# Mutating a minibinder against pantoate–beta-alanine ligase

An aspartate on a loop stands out at this site, where most of the surface is alanine-rich helix. It belongs to the target, pantoate–beta-alanine ligase (AMP-forming) from Corynebacterium, which a 71-residue minibinder faces with four strands.

Target sequence: MSVEVVHDVERMRMISSAYRKLGKPVHVVPLGAGIHAGHLSMLHAAGRTPGAVVVATVDAPLDTPPQGADVVFVVPRVAGSTRVVPEPGLEPDLTADLTHILRVVNLVSPTGVFVGEKDYELLKALHVACRDLGLAVRVFGVPTVRMPDGVAMSLRNARVSPDARPQATALSAALTAGAHAGVDAARAVLEAAGVEPEYVEVRDGRLMVAANIGGVRLIDNAAIDPEQYPSLAD

Starting binder: EKFFHPVFVDENTKMAISFMEDDDGNRYARVWVNKNGKFSMYEFDLDDFVDDDDSPDEIVEKVLERVKKLQ

Predicted starting complex, target first:
Amino acid sequence: MSVEVVHDVERMRMISSAYRKLGKPVHVVPLGAGIHAGHLSMLHAAGRTPGAVVVATVDAPLDTPPQGADVVFVVPRVAGSTRVVPEPGLEPDLTADLTHILRVVNLVSPTGVFVGEKDYELLKALHVACRDLGLAVRVFGVPTVRMPDGVAMSLRNARVSPDARPQATALSAALTAGAHAGVDAARAVLEAAGVEPEYVEVRDGRLMVAANIGGVRLIDNAAIDPEQYPSLAD
Amino acid sequence: EKFFHPVFVDENTKMAISFMEDDDGNRYARVWVNKNGKFSMYEFDLDDFVDDDDSPDEIVEKVLERVKKLQ
């Protein structure tokens, strides 16, 4: 099966318009600078809808087109004067990523956009921005894909040295402990692994963590067990 | 599939245990140990020493005994 690679905005708009007029879902999956198993999971999720056309967007041409995309749209990041600024959260600098994803949505005019849950605050910010701006697109969060050792699949995690890998596995374990038994349990796991967290907090029904591990800043999150957080379950 | 992550703390040693199952159904324990600021991590195949009738607390005790022998 051949994948169409598109650089031209007018061509991309024509493709999307044609499929939408046929009543087909047009699902966009922003991949950014590279591809890992988490991105393949998002492409798979986007393709599960019957008849869906899957558009993968990338910052620069890829050597190998990803499996599961019908179209690859090359969308370089641009330095523009317009910024979409999300509400402040635990992450300090979502403006550039949010603005870029919204630009991608505008260029493709998809029926749905798929973003991984590993970057949960970005996912939430995208939901809020689409609601506030009245964009006719549905936002889908995709569960985080993890290596067998528990480490989340991401370009940042791939940079963690082998010497620090055992500490990276503790981040996932801390999320599991905290989601089940509370924030203090998460902190205790990190302490046992010699990891000083930047934050360990519950927001919007998710336990969220950040730490520097092996010189790489890693973020992660997991849904909490509502029975272990009764004040939030109400 | 994970079951729970007990955390054990004393004045000199902080530990956390994660109980894991791989895609083939093999059960193992992963243990992080911070003893007087020295970090170690161990993995143990649970089938090597866990009996079918062991309670969760008994499994934890057996894992801790194995960690102690490696310290």

Nothing here has been tested at the bench: all structures and effects on binding are computed. Each variant is made from the template, the best design so far, and compared with it. Residues are the binder's unless marked as the target's.

1. M20Y replaces a methionine on strand 2 that has no steady contact with the target. Introducing it is predicted to raise binding, and the variant becomes the template. Tyr20 rests against target Pro148 and Asp149, probably because a broad ring suits the proline's surface. Arg30 trades a hydrogen bond to the backbone of target Asp149 for a salt bridge with that residue, while Trp32 loses its hydrogen bond to target Thr169.

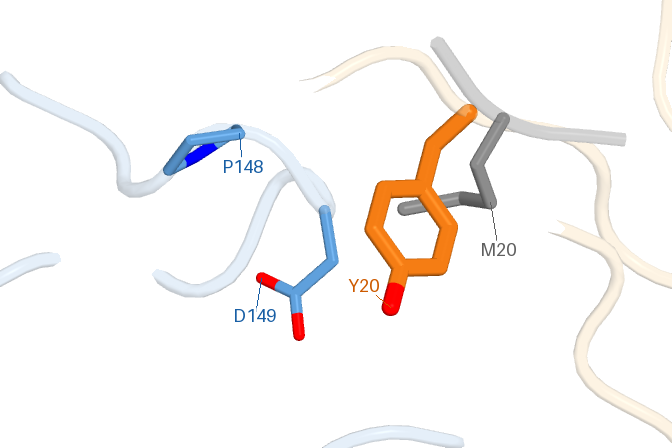
M20Y beside target Pro148 and Asp149, with the old side chain gray, the new one orange and target residues blue. Throughout, dashed lines are the polar contacts of just the one model drawn; a bond that most other predictions lack is treated as absent in the text.

2. F39L changes a strand 4 phenylalanine that lies against target Pro166, Gln167 and Ala193. When it is applied, modelled binding strengthens, so the mutation is kept. Leu39 holds on to target Ala193 and exchanges the other partners for target Gly194. The smaller, branched side chain may fit this helix end better.

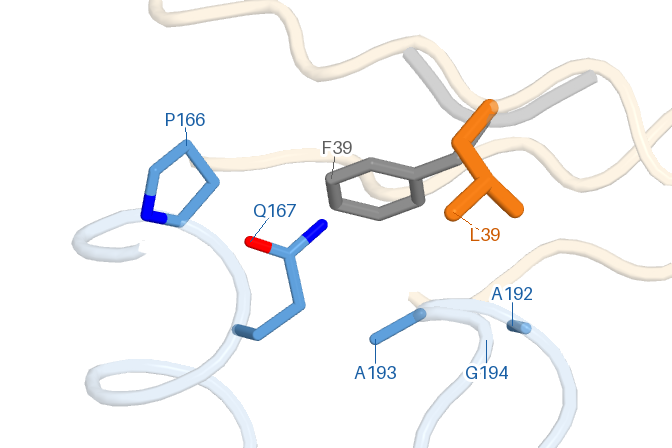
F39L with target Pro166, Gln167, Ala193 and Gly194.

3. A16T, W32I, N34Y and M41V come together. Ala16 touches target Val189, and Met41 target Pro166. Trp32 hydrogen-bonds to the backbone of that proline and covers target Thr169, Ala170, Ala173, Ala192 and Ala193. Asn34 hydrogen-bonds to the target backbone at Glu191 and Ala192. The predicted effect is strongly unfavorable, and the template stands. No reliable pose emerges. Losing the tryptophan is a plausible cause, but the mutations cannot be separated here.

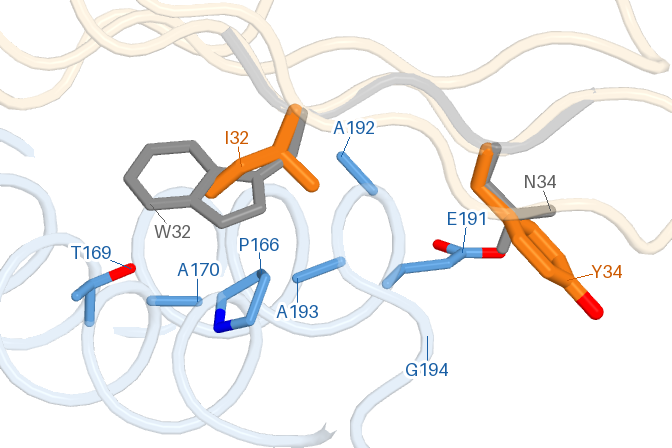
W32I and N34Y laid onto the template's pose, near target Pro166, Thr169, Glu191 and Ala192.

4. Y20F removes the hydroxyl from the ring that meets target Pro148 and Asp149. The computed verdict is an impaired binder, so tyrosine stays. Phe20 touches only target Asp149, and the salt bridge from Lys14 to target Glu191 disappears. The hydroxyl may help seat the ring against the loop.

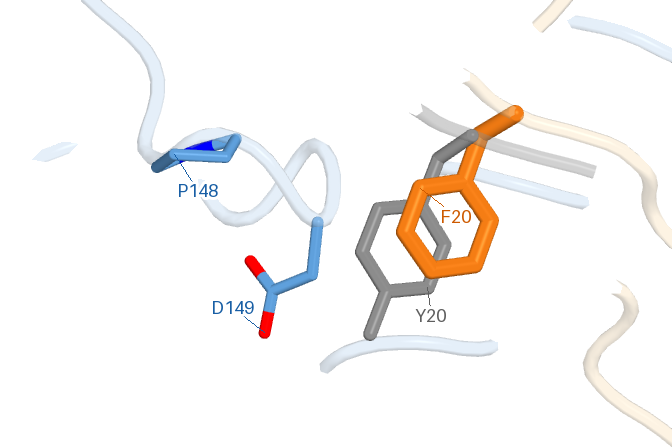
Y20F beside target Pro148 and Asp149.

5. K2E, Y20F, E21K and L39M are combined. Lys2 contacts target Asp149, Tyr20 meets target Pro148 and Asp149, Glu21 grazes that proline, and Leu39 sits on target Ala193 and Gly194. Introducing the set is predicted to lower binding sharply, and it is dropped. The binder cannot be placed with confidence. Glu2 might repel the target's aspartate, adding to the cost already seen for Y20F.

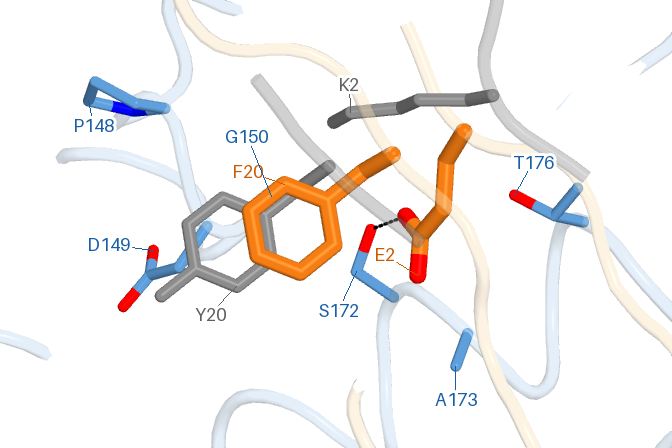
K2E and Y20F with target Pro148, Asp149, Gly150 and Thr176.

6. W32F alone changes the strand 3 tryptophan that bonds to the backbone of target Pro166 and spans the neighboring alanines. When it is applied, modelled binding weakens greatly, so Trp32 stays. There is no dependable pose to inspect, but phenylalanine is smaller and lacks the indole NH, and either difference could matter.

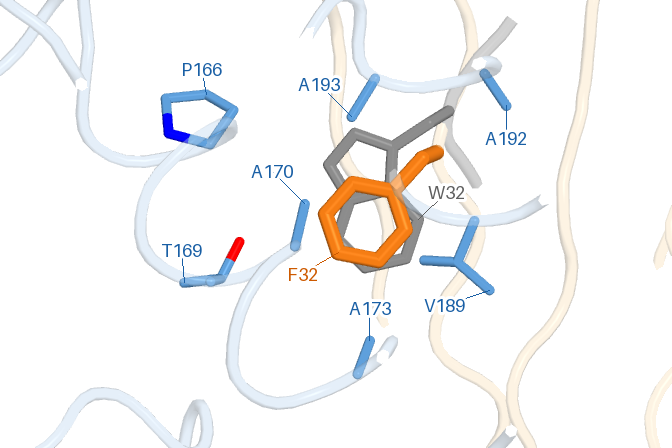
W32F among target Pro166, Thr169, Ala173, Ala192 and Ala193.

7. A16L enlarges the strand 2 alanine that touches target Val189. The prediction is strongly unfavorable, and alanine is retained. The variant finds no convincing pose. A methyl group already reaches the target here, so leucine probably crowds the interface.

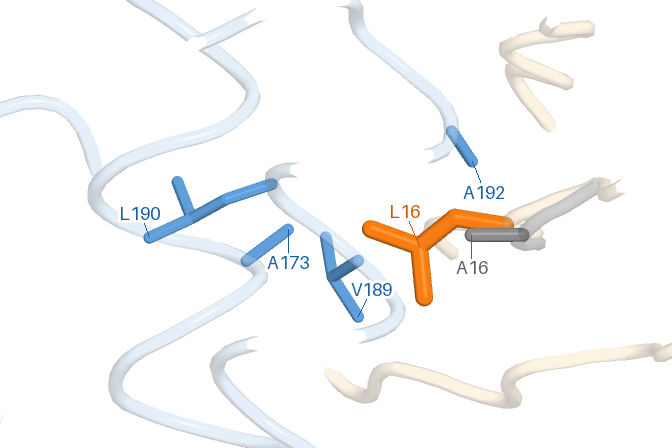
A16L laid onto the template's pose, near target Ala173, Val189, Leu190 and Ala192.

8. R30Y replaces the strand 3 arginine that forms a salt bridge with target Asp149 and leans on target Thr169. The computed verdict is a severely impaired binder, and the template is unchanged. The new contacts are uncertain, but a neutral tyrosine cannot supply the charge pairing, which likely contributes to the loss.

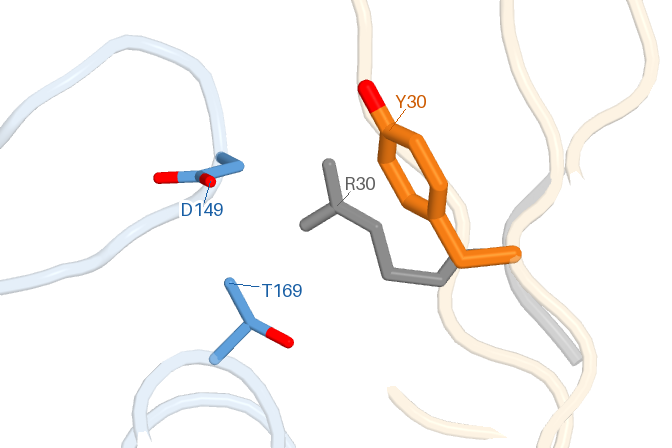
R30Y laid onto the template's pose, beside target Asp149 and Thr169.

9. K2R, P6D, S18L and M41Y are made together. Lys2, on a loop, contacts target Asp149, and Met41 on strand 4 contacts target Pro166. Pro6 on strand 1 only brushes target Ala185 and Ala188, as Ser18 on strand 2 does target Ala173. Introducing them is predicted to raise binding, and all four enter the template. Arg2 spans target Pro148 to Gly150, Leu18 presses on target Ala173, Tyr41 keeps the proline contact, and Asp6 skims target Ala188. Asp22 gains target Pro148, while Lys14 loses its salt bridge. Fuller packing may explain the gain, though no single mutation can be credited.

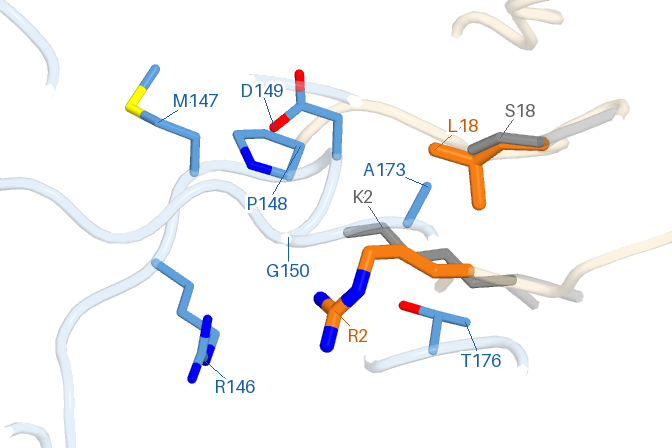
K2R and S18L with target Pro148, Asp149, Gly150 and Ala173.

10. L39A shortens the leucine lying on target Ala193 and Gly194. When it is applied, binding is expected to weaken greatly, so leucine stays. Ala39 scarcely reaches target residues 192 to 194. Farther away, Arg2 loses target Asp149 and Gly150, and Tyr20 loses target Pro148, suggesting that leucine's bulk helps steady the wider interface.

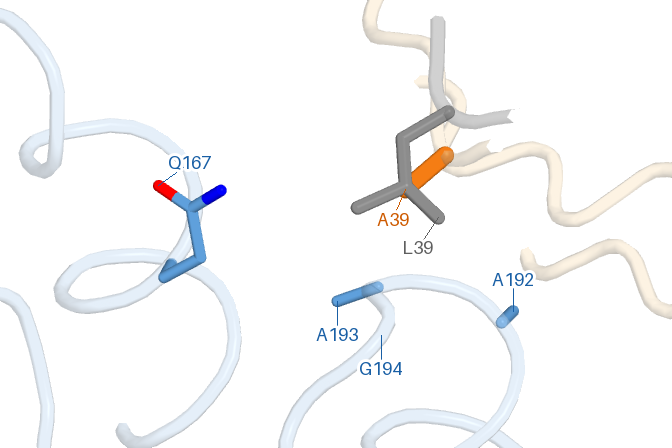
L39A with target Gln167, Ala192, Ala193 and Gly194.

11. F4L alters a strand 1 phenylalanine in contact with target Ala177 and Val189. Essentially no effect on binding is predicted, and the mutation is not adopted. Leu4 keeps both partners and adds target Ala173, which Leu18 gives up. The packing seems to be redistributed without a net gain.

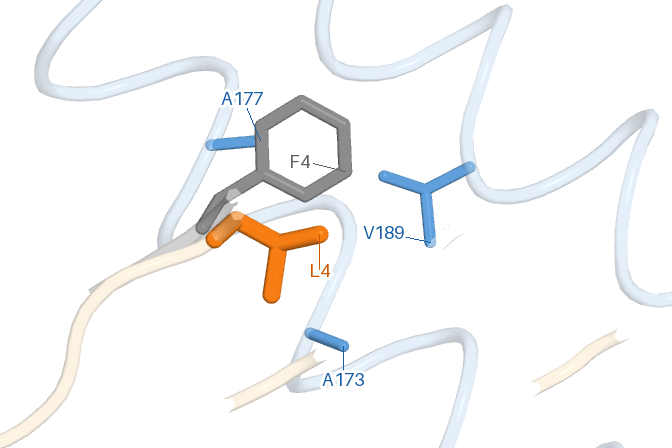
F4L with target Ala173, Ala177 and Val189.

12. F3Y adds a hydroxyl to a loop phenylalanine that just grazes target Thr176. The computed verdict is a roughly equivalent binder, and Phe3 remains. Tyr3 makes no lasting contact, so the position probably lies too far out for this change to matter.

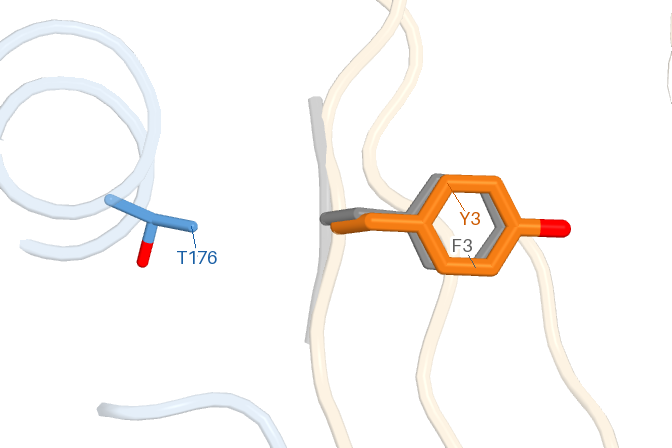
F3Y near target Thr176.

13. W32F is now made on the current template, where Trp32 still bonds to the backbone of target Pro166 and covers the alanines. Introducing it is again predicted to lower binding sharply, and it is discarded. Phe32 keeps the packing partners and adds target Val189, but the hydrogen bond is gone and the pose shifts. This suggests that hydrophobic contact alone cannot replace the indole's shape and directional bond.

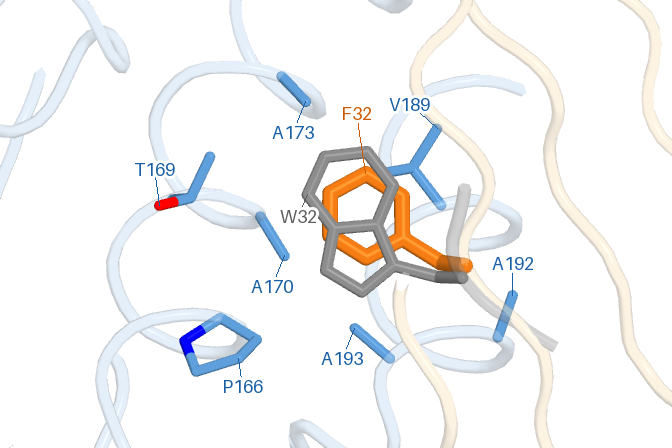
W32F with target Pro166, Ala170, Ala173, Val189 and Ala193.

14. L39F restores the original phenylalanine where leucine meets target Ala193 and Gly194. When it is applied, modelled binding weakens greatly, and Leu39 is retained. Phe39 touches the same residues, so the local contacts do not explain the drop. Arg2 gains a hydrogen bond to target Ser172, but it and Tyr20 lose the same loop contacts as with L39A. Side-chain fit here may influence how the whole sheet sits.

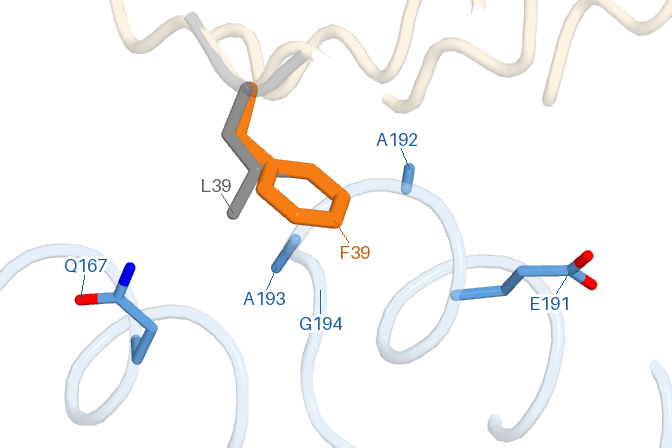
L39F with target Gln167, Ala192, Ala193 and Gly194.

15. V33Q replaces a strand 3 valine that only brushes target Ala192. The predicted effect is favorable, and this variant becomes the template. Gln33 touches that alanine just as lightly, but the binder shifts. Val7 gains target Thr176 and Ala177, and Lys14 regains its salt bridge with target Glu191, while Arg2 leaves target Asp149 and Gly150 and Phe4 leaves target Ala177. The benefit appears indirect, since Gln33's own contact does not account for it.

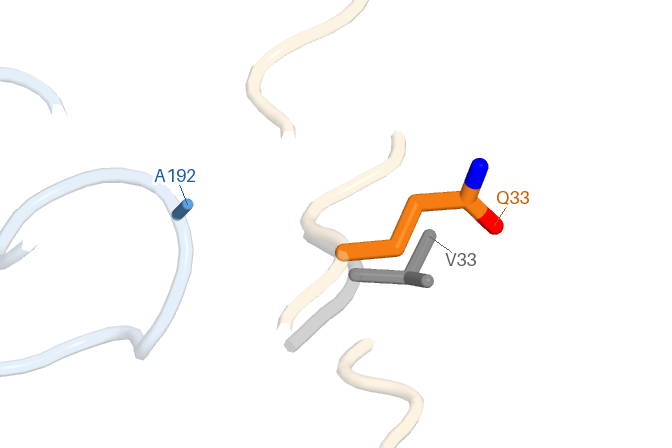
V33Q beside target Ala192.

16. H5L, Y20F, W32F and L39F are combined. His5 skims target Pro148 and Thr176, Tyr20 rests on the target's aspartate loop, Trp32 holds its hydrogen bond and alanine contacts, and Leu39 meets target Ala193 and Gly194. The computed verdict is a severely impaired binder, and none is kept. In a shifted pose, Leu5 has no steady partner, Phe20 leaves the loop, Phe32 lacks the hydrogen bond, and Phe39 lies on target Pro166, Gln167 and Ala193. Arg30 also loses its salt bridge. Each new phenylalanine has been unfavorable alone, so several losses probably combine.

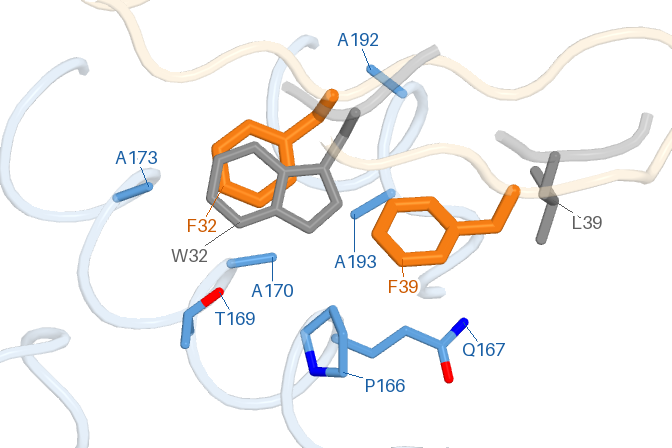
W32F and L39F with target Pro166, Gln167, Ala173 and Ala193.

17. H5L is made alone, replacing the strand 1 histidine that lightly touches target Pro148 and Thr176. Introducing it is predicted to lower binding sharply, so His5 stays. Leu5 finds no steady contact and the pose moves. Arg2 and Phe4 pick up contacts, but those that Val7 and Lys14 gained with V33Q vanish. Histidine may help set the binder's orientation despite its slight direct contact.

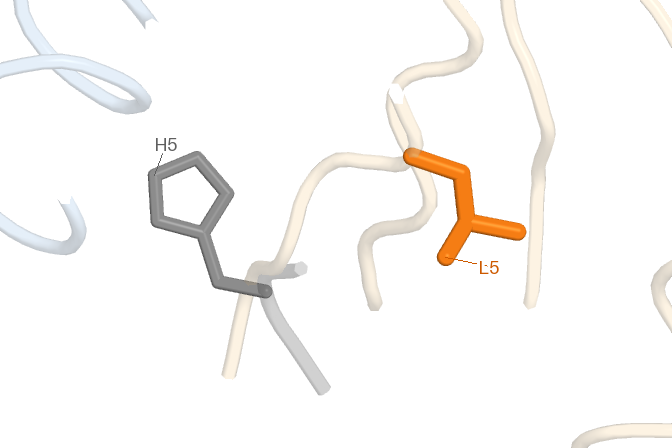
H5L, with the old binder laid onto the new pose and no target residue close enough to draw.

18. V7W enlarges a strand 1 valine seated on target Ala173, Thr176 and Ala177. When it is applied, binding is expected to weaken greatly, and valine is retained. The binder shifts, Trp7 lands on target Ala188 instead, and Leu18 loses a contact with target Asp149. The indole is probably too large for the valine's place against the helix.

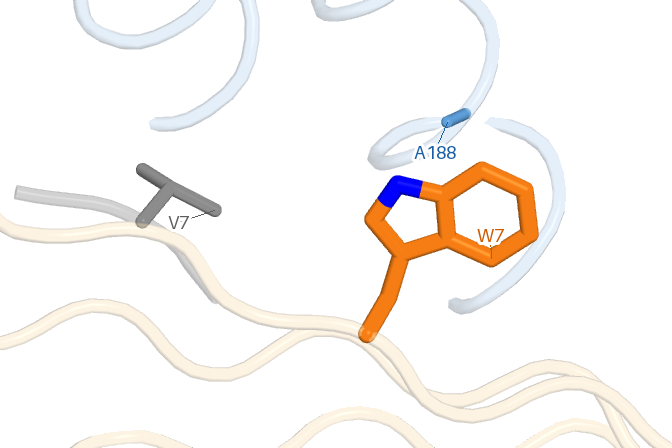
V7W near target Ala188, with the old binder laid onto the new pose.

The best design overall is variant 15, which carries K2R, P6D, S18L, M20Y, V33Q, F39L and M41Y. It is predicted to bind far better than the starting binder, and its interface is modelled with confidence.

Final binder: ERFFHDVFVDENTKMAILFYEDDDGNRYARVWQNKNGKLSYYEFDLDDFVDDDDSPDEIVEKVLERVKKLQ

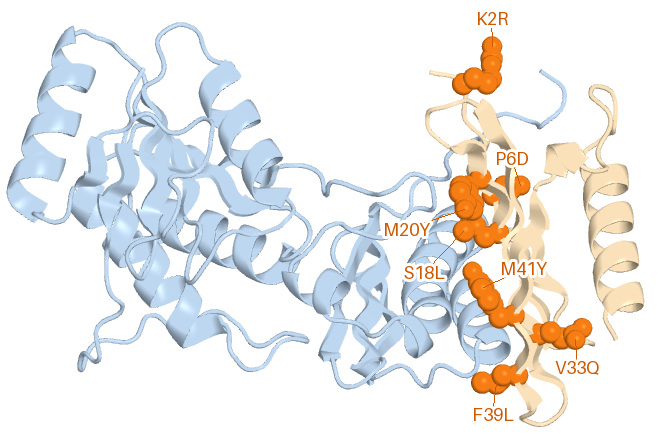
The whole final complex, with the target pale blue, the binder pale orange and side chains that differ from the start as orange spheres.

Against the target's helices, the predictions favor tryptophan at position 32, where it both covers the alanines and hydrogen-bonds to the backbone of target Pro166. Around it they favor closely sized nonpolar side chains: alanine at 16, valine at 7 and leucine at 39. At the target's Pro148 and Asp149, they favor tyrosine at 20 for packing and arginine at 30 for the salt bridge. Lys14 and Asn34 make polar contacts with target Glu191, and Leu18 and Tyr41 add packing, though none of these is tested alone.

The changes to avoid, by these predictions, are extra bulk at 7 or 16, phenylalanine at 20, 32 or 39, alanine at 39, and loss of the charge at 30. Positions 3 and 4 tolerate the conservative swaps tried. Light contact does not always mean a position is free, however: the modelled interface prefers histidine to leucine at 5 and glutamine to valine at 33, apparently through their effect on the pose.